Mutating a nanobody against a Bacillaceae cytoplasmic protein

The target was a cytoplasmic protein from Bacillaceae. Its binding site combined a helical stretch near the N terminus with several strands and a short C-terminal tail, offering both side chains to pack against and backbone to pair with.

Target sequence: MRFPKDEDGQTLELLYKNGVDFNKKHQLDFFIVLENEKDAFELGRELEERNFMFTIEEDPETKEWVCCVTKEMYLDYDEIVSFQKELNKLSKPFNGYCDGWGTLVE

Starting nanobody (VHH) sequence: QLQLVESGGGLVQAGGSMRLSCAASGTKSITYAGWHRQAPGKQRELVARIFNDVALYDDSVKGRFTISRDNTKNTVYLQMNSLKVEDTAVYYCAADDSVQVWNGSSHVAYWGQGTQVTVSS

A model of the two together, with the target as the first chain:
Amino acid sequence: MRFPKDEDGQTLELLYKNGVDFNKKHQLDFFIVLENEKDAFELGRELEERNFMFTIEEDPETKEWVCCVTKEMYLDYDEIVSFQKELNKLSKPFNGYCDGWGTLVE
Amino acid sequence: QLQLVESGGGLVQAGGSMRLSCAASGTKSITYAGWHRQAPGKQRELVARIFNDVALYDDSVKGRFTISRDNTKNTVYLQMNSLKVEDTAVYYCAADDSVQVWNGSSHVAYWGQGTQVTVSS
Repeated sequence: MRFPKDEDGQTLELLYKNGVDFNKKHQLDFFIVLENEKDAFELGRELEERNFMFTIEEDPETKEWVCCVTKEMYLDYDEIVSFQKELNKLSKPFNGYCDGWGTLVE
Repeated sequence: QLQLVESGGGLVQAGGSMRLSCAASGTKSITYAGWHRQAPGKQRELVARIFNDVALYDDSVKGRFTISRDNTKNTVYLQMNSLKVEDTAVYYCAADDSVQVWNGSSHVAYWGQGTQVTVSS
């Protein structure tokens, strides 16, 4: 299986080489960084209206706010890139941006 | 709870080599580790990462840098060869004791304080 050479492709390659099953859906966590609590909770209302599963936490060191959106999906490069673009669009009105994604290896 | 201390940075001539070390203190073993770097005026970027025994590299360092770990010392290394002026940066160790694989910097469980690497022409 070949993977793109960017950060998303390298993350998929790492999962593949660790034996993760690409033929089933996994719960992927996407991380959105926001500058303050107000922006984070305003994004949260938009996400709730769209029935996204998410959590919102303040990073205790940086004081930035992180919204973690969870979606069940295949480990597919194009789907992951497309969803990150969607999250970026949703986040921009609140000065937020998508900083990456992850999933469990088991 | 995991504390990370980087060492091994310094000044080196272009074409030279340097080995960075990241010692983890605490009772938990590292499952995931990575090296990031931040050059002046740039954002912090992922350079190399290792999960269990699988290592991956950014294209800019592939073939020149090697990430490795020694589980008996709970230490992660970055061997840097054929160094270029463009490799000049503060290098940060990142680690996680979870079984999650991820990218980006907003979900890093533990960061070191960083070690300066300066490559002169």

All structures and effects on binding were computed from a model's view of the interface, and none was measured. Residues are numbered sequentially along each chain, with no antibody numbering scheme. Mutations always refer to the binder, and each design was made from the best one so far, the incumbent, and compared with it.

In the starting design, binder CDR2 lay against the helical stretch, with F51, V54 and L56 gathered around target L14. In CDR3, binder V99, V101 and N103 formed backbone hydrogen bonds with target V105, T103 and W101, respectively, much as neighboring strands do in a sheet.

The first design was L56Y+V101A, which our calculations indicated was neutral toward complex formation. Binder L56 had packed against target Q10, E13 and L14, whereas the tyrosine only grazed target E7. Alanine at 101 kept the backbone bond to target T103 but no longer reached target V105. The pose shifted, and new salt bridges from binder R44 and R49 may have offset the lost packing. The starting design remained the incumbent.

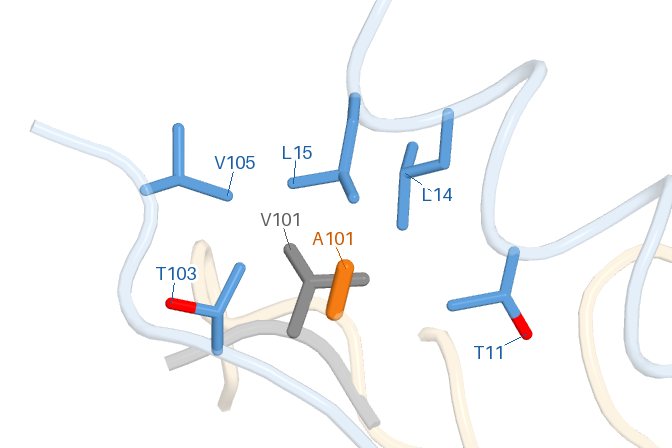
V101A beside target L14, L15, T103 and V105, with the old side chain in gray, the new one in orange and target residues in blue. The close-ups each come from a single predicted structure, whose polar contacts are dashed; a bond that most other predictions lack is treated as absent in the text.

The N52D+N103S variant's predicted engagement with the target remained steady, and the incumbent stayed. Binder N52 in CDR2 had only brushed target N18, while N103 in CDR3 had hydrogen-bonded to target D8, T11 and W101. The variant could not be placed reliably, so its contacts could not explain the result.

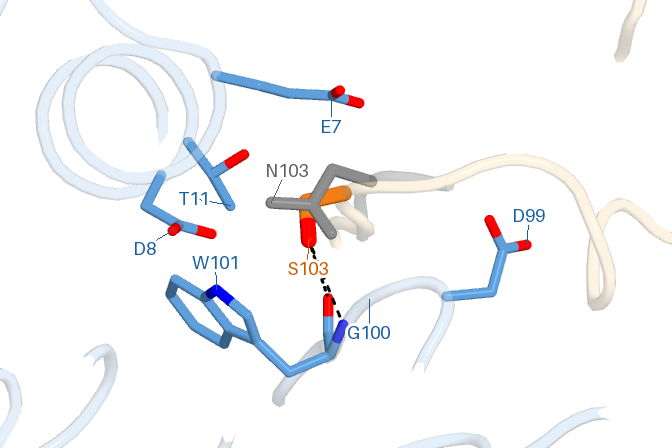
N103S near target D8, T11 and W101.

Modelled binding after S106R remained comparable, and the mutation was not kept. The CDR3 serine had hydrogen-bonded to target D99. The longer arginine packed against that residue and reached target E64 with a salt bridge and target Y97 with a hydrogen bond. Binder L56 and V101 each lost some packing, however, suggesting a roughly even trade.

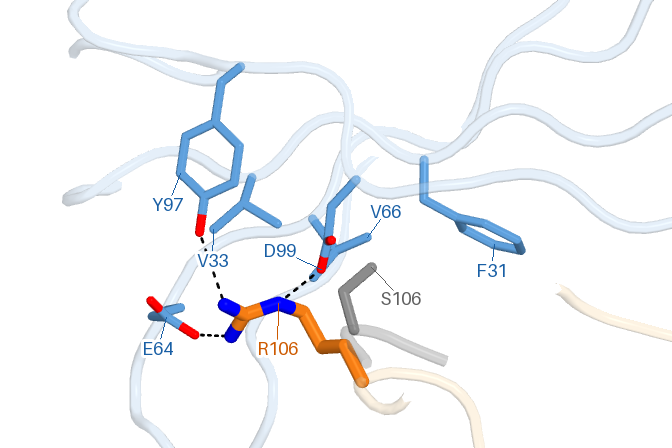
S106R with target E64, Y97 and D99.

Our calculations indicated that V54Q+D58H+H107R disfavored complex formation, so the incumbent stood. In CDR2, binder V54 had packed against target L14 and K17, and D58 had skimmed target Q10. In CDR3, H107 had rested on target F31. No dependable pose emerged. Putting long polar side chains at two packing positions was a plausible cost, although no single mutation could be blamed.

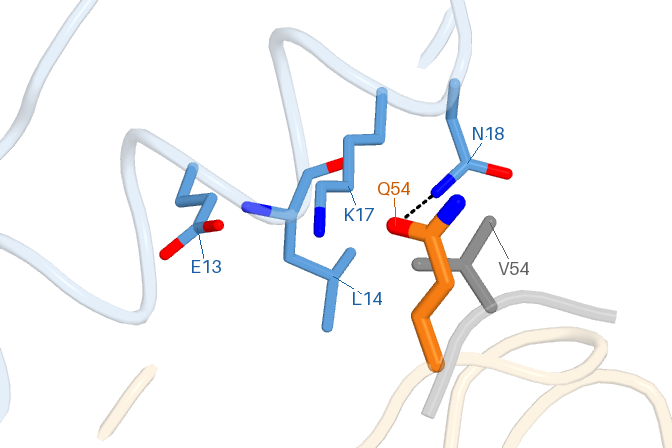
V54Q near target L14, K17 and N18.

With V99Y+H107I, both in CDR3, engagement was predicted to hold steady, and neither mutation was carried forward. Tyrosine preserved the backbone bond to target V105, an interaction that needs no particular side chain, and isoleucine took over the histidine's packing against target F31. A new contact between binder Y32 and target L14 brought no evident benefit.

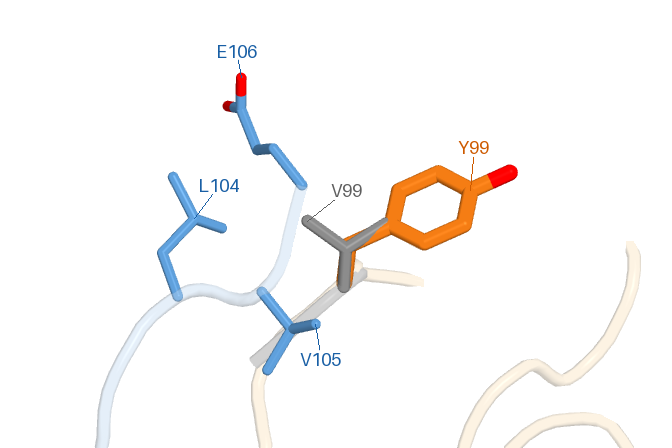
V99Y alongside target L104, V105 and E106.

Computed binding after N103P deteriorated, and the mutation was dropped. The CDR3 asparagine had hydrogen-bonded to target D8 and T11 and paired with the backbone of target W101. Proline has neither a polar side chain nor a backbone NH, and it restricts the shape of a loop. It probably disrupted this network, though there was no reliable pose to confirm that.

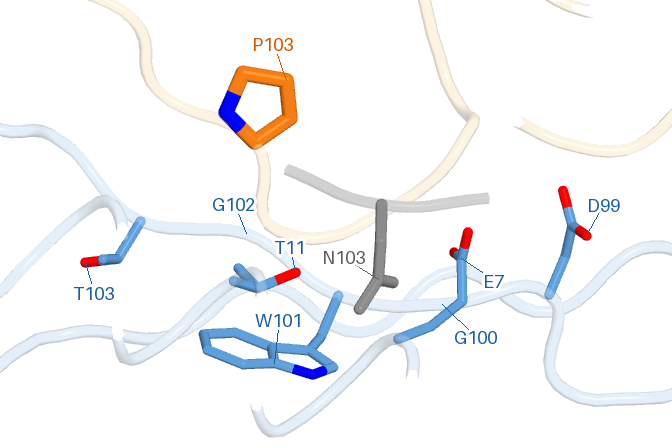
N103P laid onto the earlier design's pose, near target T11, W101 and T103.

According to our calculations, S105K was neutral toward complex formation, leaving the incumbent in place. This CDR3 position bonded to target D99 through its backbone, and lysine did the same without adding a salt bridge. Binder Y32 again picked up target L14. Placing a positive charge near an acidic residue was evidently not enough.

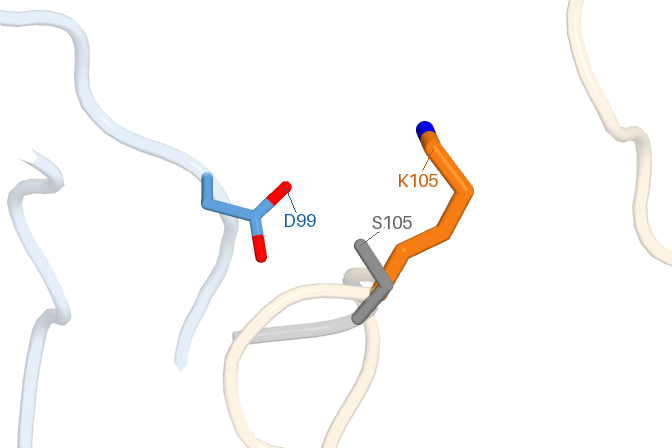
S105K next to target D99.

The D58G+W102S+G104R variant's predicted engagement intensified, and it became the incumbent. Glycine at 58 gave up a marginal CDR2 contact with target Q10. In CDR3, the bulky W102 had only brushed target F31, W101 and G102, whereas serine hydrogen-bonded to the backbone of target W101. Arginine at 104 replaced a scarcely engaged glycine, packing against target F31 and forming a salt bridge with target D59. Binder S105 also gained backbone pairing with target D99. Either CDR3 mutation could have helped, but this design did not separate the three changes.

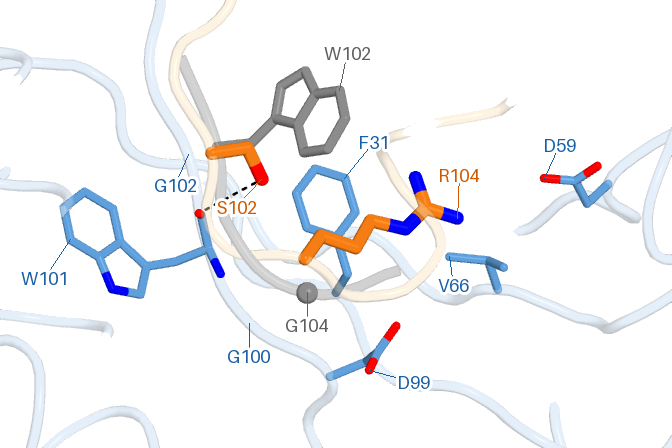
G104R and W102S among target F31, D59, D99 and W101.

Modelled binding after R49K+Q100I+V101F weakened, and the incumbent was retained. Binder R49 in CDR2 had hydrogen-bonded to target T11. In CDR3, Q100 had hydrogen-bonded to target D29, and V101 had fitted against target L14, L15 and V105. Isoleucine cannot make a side-chain hydrogen bond, lysine has less reach than arginine, and phenylalanine may have crowded the valine's space. Without a trustworthy pose, these explanations remained conjecture.

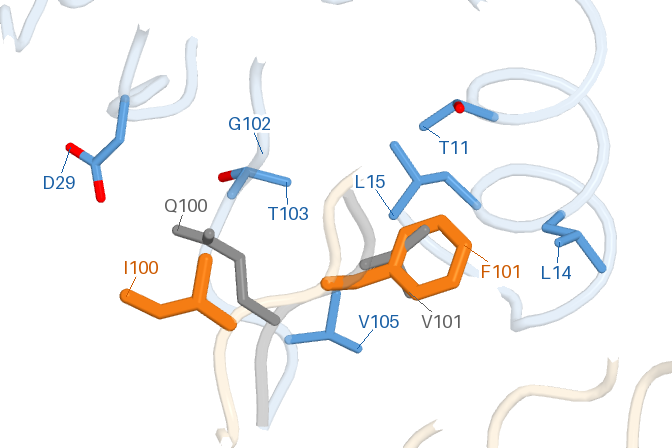
V101F and Q100I with target L14, L15, D29 and T103.

Our calculations indicated that D97K+R104S, both in CDR3, worked against complex formation, so the pair was set aside. Binder D97 had made no lasting target contact, while R104 had engaged target F31 and D59. Serine could not reproduce that salt bridge, but the variant's placement was uncertain and the cause unresolved.

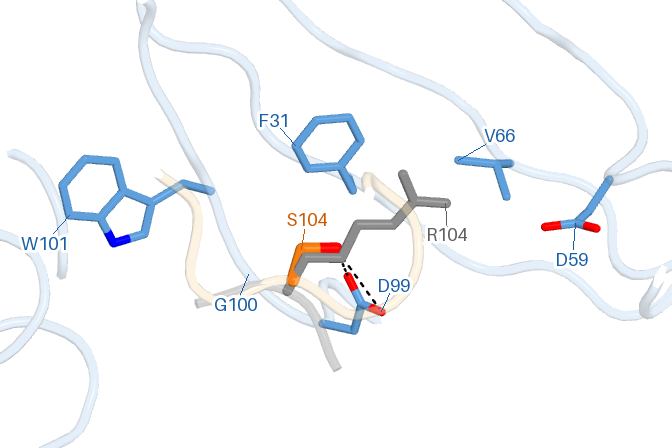
R104S near target F31, D59 and D99.

For V101A+R104S, engagement was predicted to intensify, making this the new incumbent. The pose shifted. Binder V101 had packed against target L14, L15 and V105 and paired with the backbone of target T103. The alanine instead packed against target E7, T11 and W101 and paired with the backbone of target W101, suggesting that CDR3 had slid two residues along the strand. Serine at 104 exchanged the arginine's contacts for a hydrogen bond to target D99, and binder R49 gained a salt bridge with target E7. Both mutations had appeared earlier in designs that brought no gain, so their value seemed to depend on the surrounding sequence.

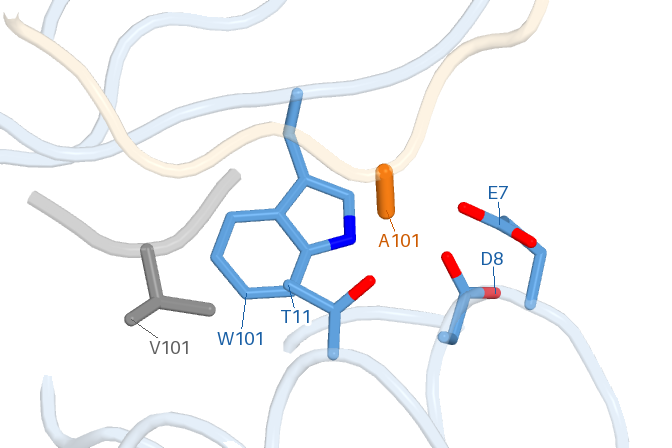
V101A, with the old binder laid onto the new pose, beside target E7, T11 and W101.

Computed binding after V108W improved greatly, and the mutation was carried forward. Neither valine nor tryptophan at this CDR3 position kept steady contact with the target. Elsewhere, the backbone of binder S102 gained a hydrogen bond to target E7, while binder Y32 and R49 lost some packing. These contacts did not explain so large a gain. The tryptophan may have supported the loop's own conformation.

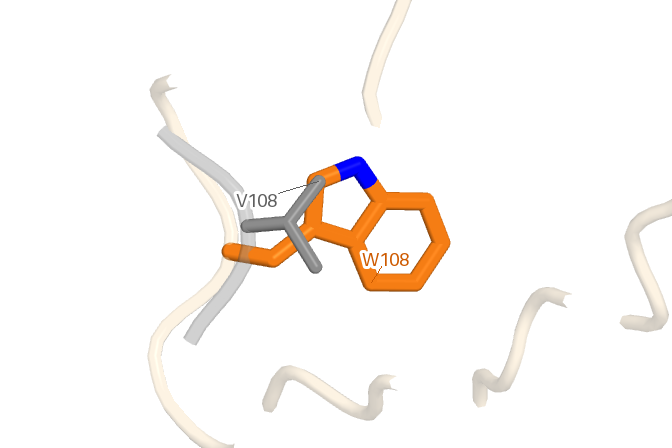
V108W, with no target residue close enough to be drawn.

Our calculations indicated that N52K+A101Y strongly disfavored complex formation, and the incumbent stayed. In CDR2, lysine replaced the asparagine's hydrogen bond to target N18 with packing alone. In CDR3, tyrosine gained a hydrogen bond to target D8 but lost the alanine's backbone pairing with target W101. Its binder neighbors Q100 and S102 also lost their backbone bonds to target T11 and E7. Although other contacts formed, the large ring may have pried this segment out of position, and the lysine may have shared the responsibility.

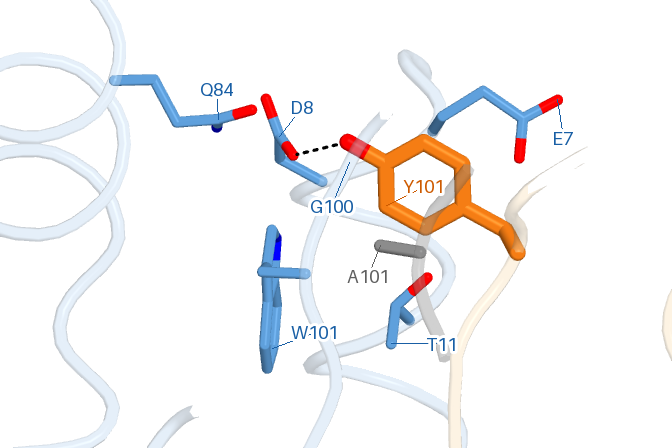
A101Y among target E7, D8, G100 and W101.

The S102W variant's predicted engagement faded sharply, so serine was kept. Restoring the original CDR3 tryptophan removed hydrogen bonds to target E7 and the backbone of target D99, leaving only glancing contacts with those residues and target F31, G100 and W101. Because this mutation came alone, it gave good reason to infer that a small polar residue suited the position better than a large aromatic one in this pose.

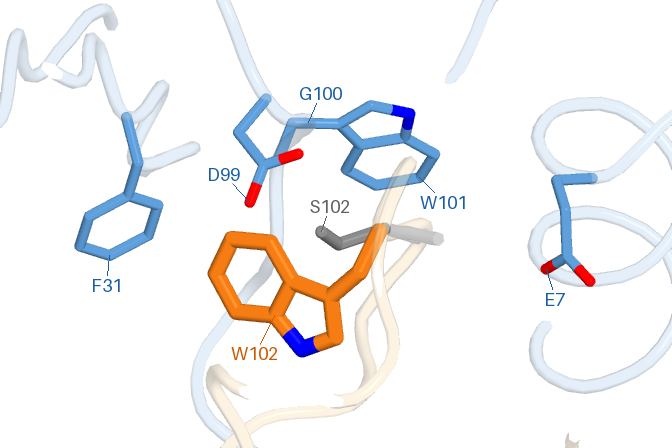
S102W near target E7, F31, D99 and W101.

Modelled binding after D97K+S106M improved, and this CDR3 pair entered the incumbent. Binder D97 had only grazed target L104, whereas lysine paired with the backbone of target V105 and packed against target E106. Removing a negative charge near that acidic tail plausibly helped, although no salt bridge appeared. Methionine at 106 packed against target D59, which the shorter serine had hardly reached, and binder V99 gained packing against target V105. The two mutations' contributions could not be separated.

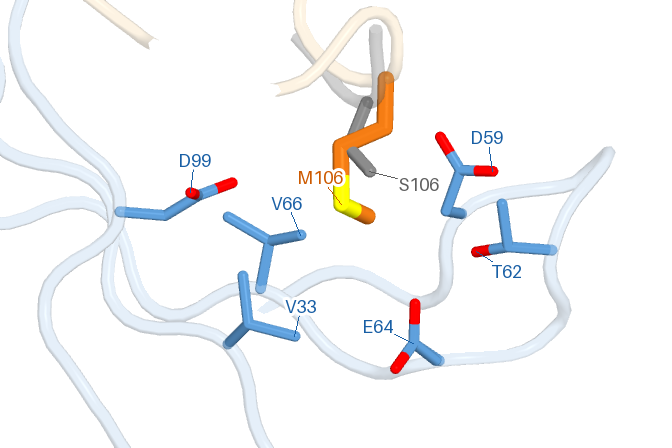
S106M beside target V33, D59, E64 and V66.

Our calculations indicated that F51Q strongly disfavored complex formation, and it was not kept. Binder F51 in CDR2 had packed against target L14, L15, N18 and V105, bridging the helical stretch and the tail, while its backbone bonded to target N18. The glutamine variant yielded no reliable pose. A flexible polar side chain was probably a poor substitute for an aromatic ring on this largely hydrophobic patch.

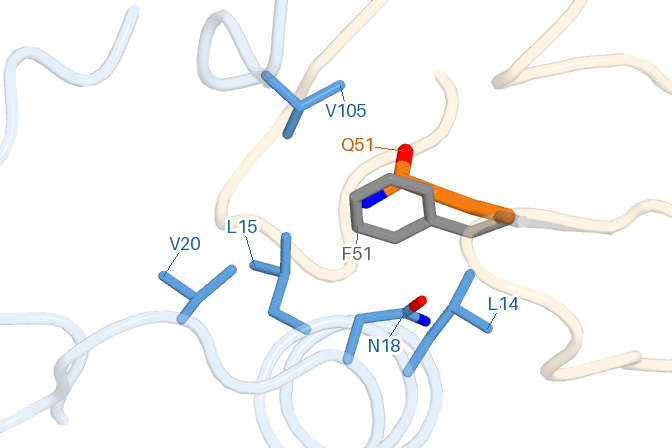
F51Q laid onto the earlier design's pose, near target L14, L15, N18 and V105.

The best design overall was the incumbent that emerged from D97K+S106M. Relative to the start it carried D58G+D97K+V101A+W102S+G104S+S106M+V108W, and its predicted binding was far better, with a confidently modelled interface.

Final sequence: QLQLVESGGGLVQAGGSMRLSCAASGTKSITYAGWHRQAPGKQRELVARIFNDVALYGDSVKGRFTISRDNTKNTVYLQMNSLKVEDTAVYYCAADKSVQASNSSMHWAYWGQGTQVTVSS

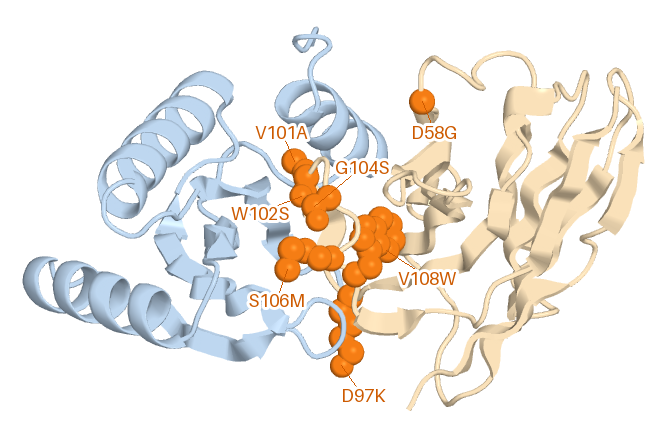
The whole final complex, with the target in pale blue, the binder in pale orange and side chains that differ from the start as orange spheres.

Taken together, the predictions favored a binder that covered the helical stretch with CDR2 and paired with the C-terminal strand and tail through CDR3. In CDR2, that meant an aromatic F51 and hydrophobic V54 and L56 around target L14, bordered by polar contacts from binder R49 to target E7 and T11 and from binder N52 to target N18. In CDR3, the backbones of binder K97, V99 and A101 paired with target V105, T103 and W101. Small side chains suited the stretch that followed, with alanine at binder 101 and serines at 102 and 104 hydrogen-bonding to target D99. Binder M106 packed against target D59, binder H107 against target F31 and V66, and tryptophan was strongly favored at binder 108 despite making no steady contact.

The predictions argued against trading the ring at binder 51 for a polar side chain, placing proline at 103 in the starting pose, or returning bulk to 102. Aromatic residues at binder 101 also looked unfavorable, though they were tried only alongside other mutations. Simply adding positive charge at binder 105 or 106 brought no predicted gain, and the better-ranked designs instead combined hydrophobic cover of the helix with close backbone pairing along the strand.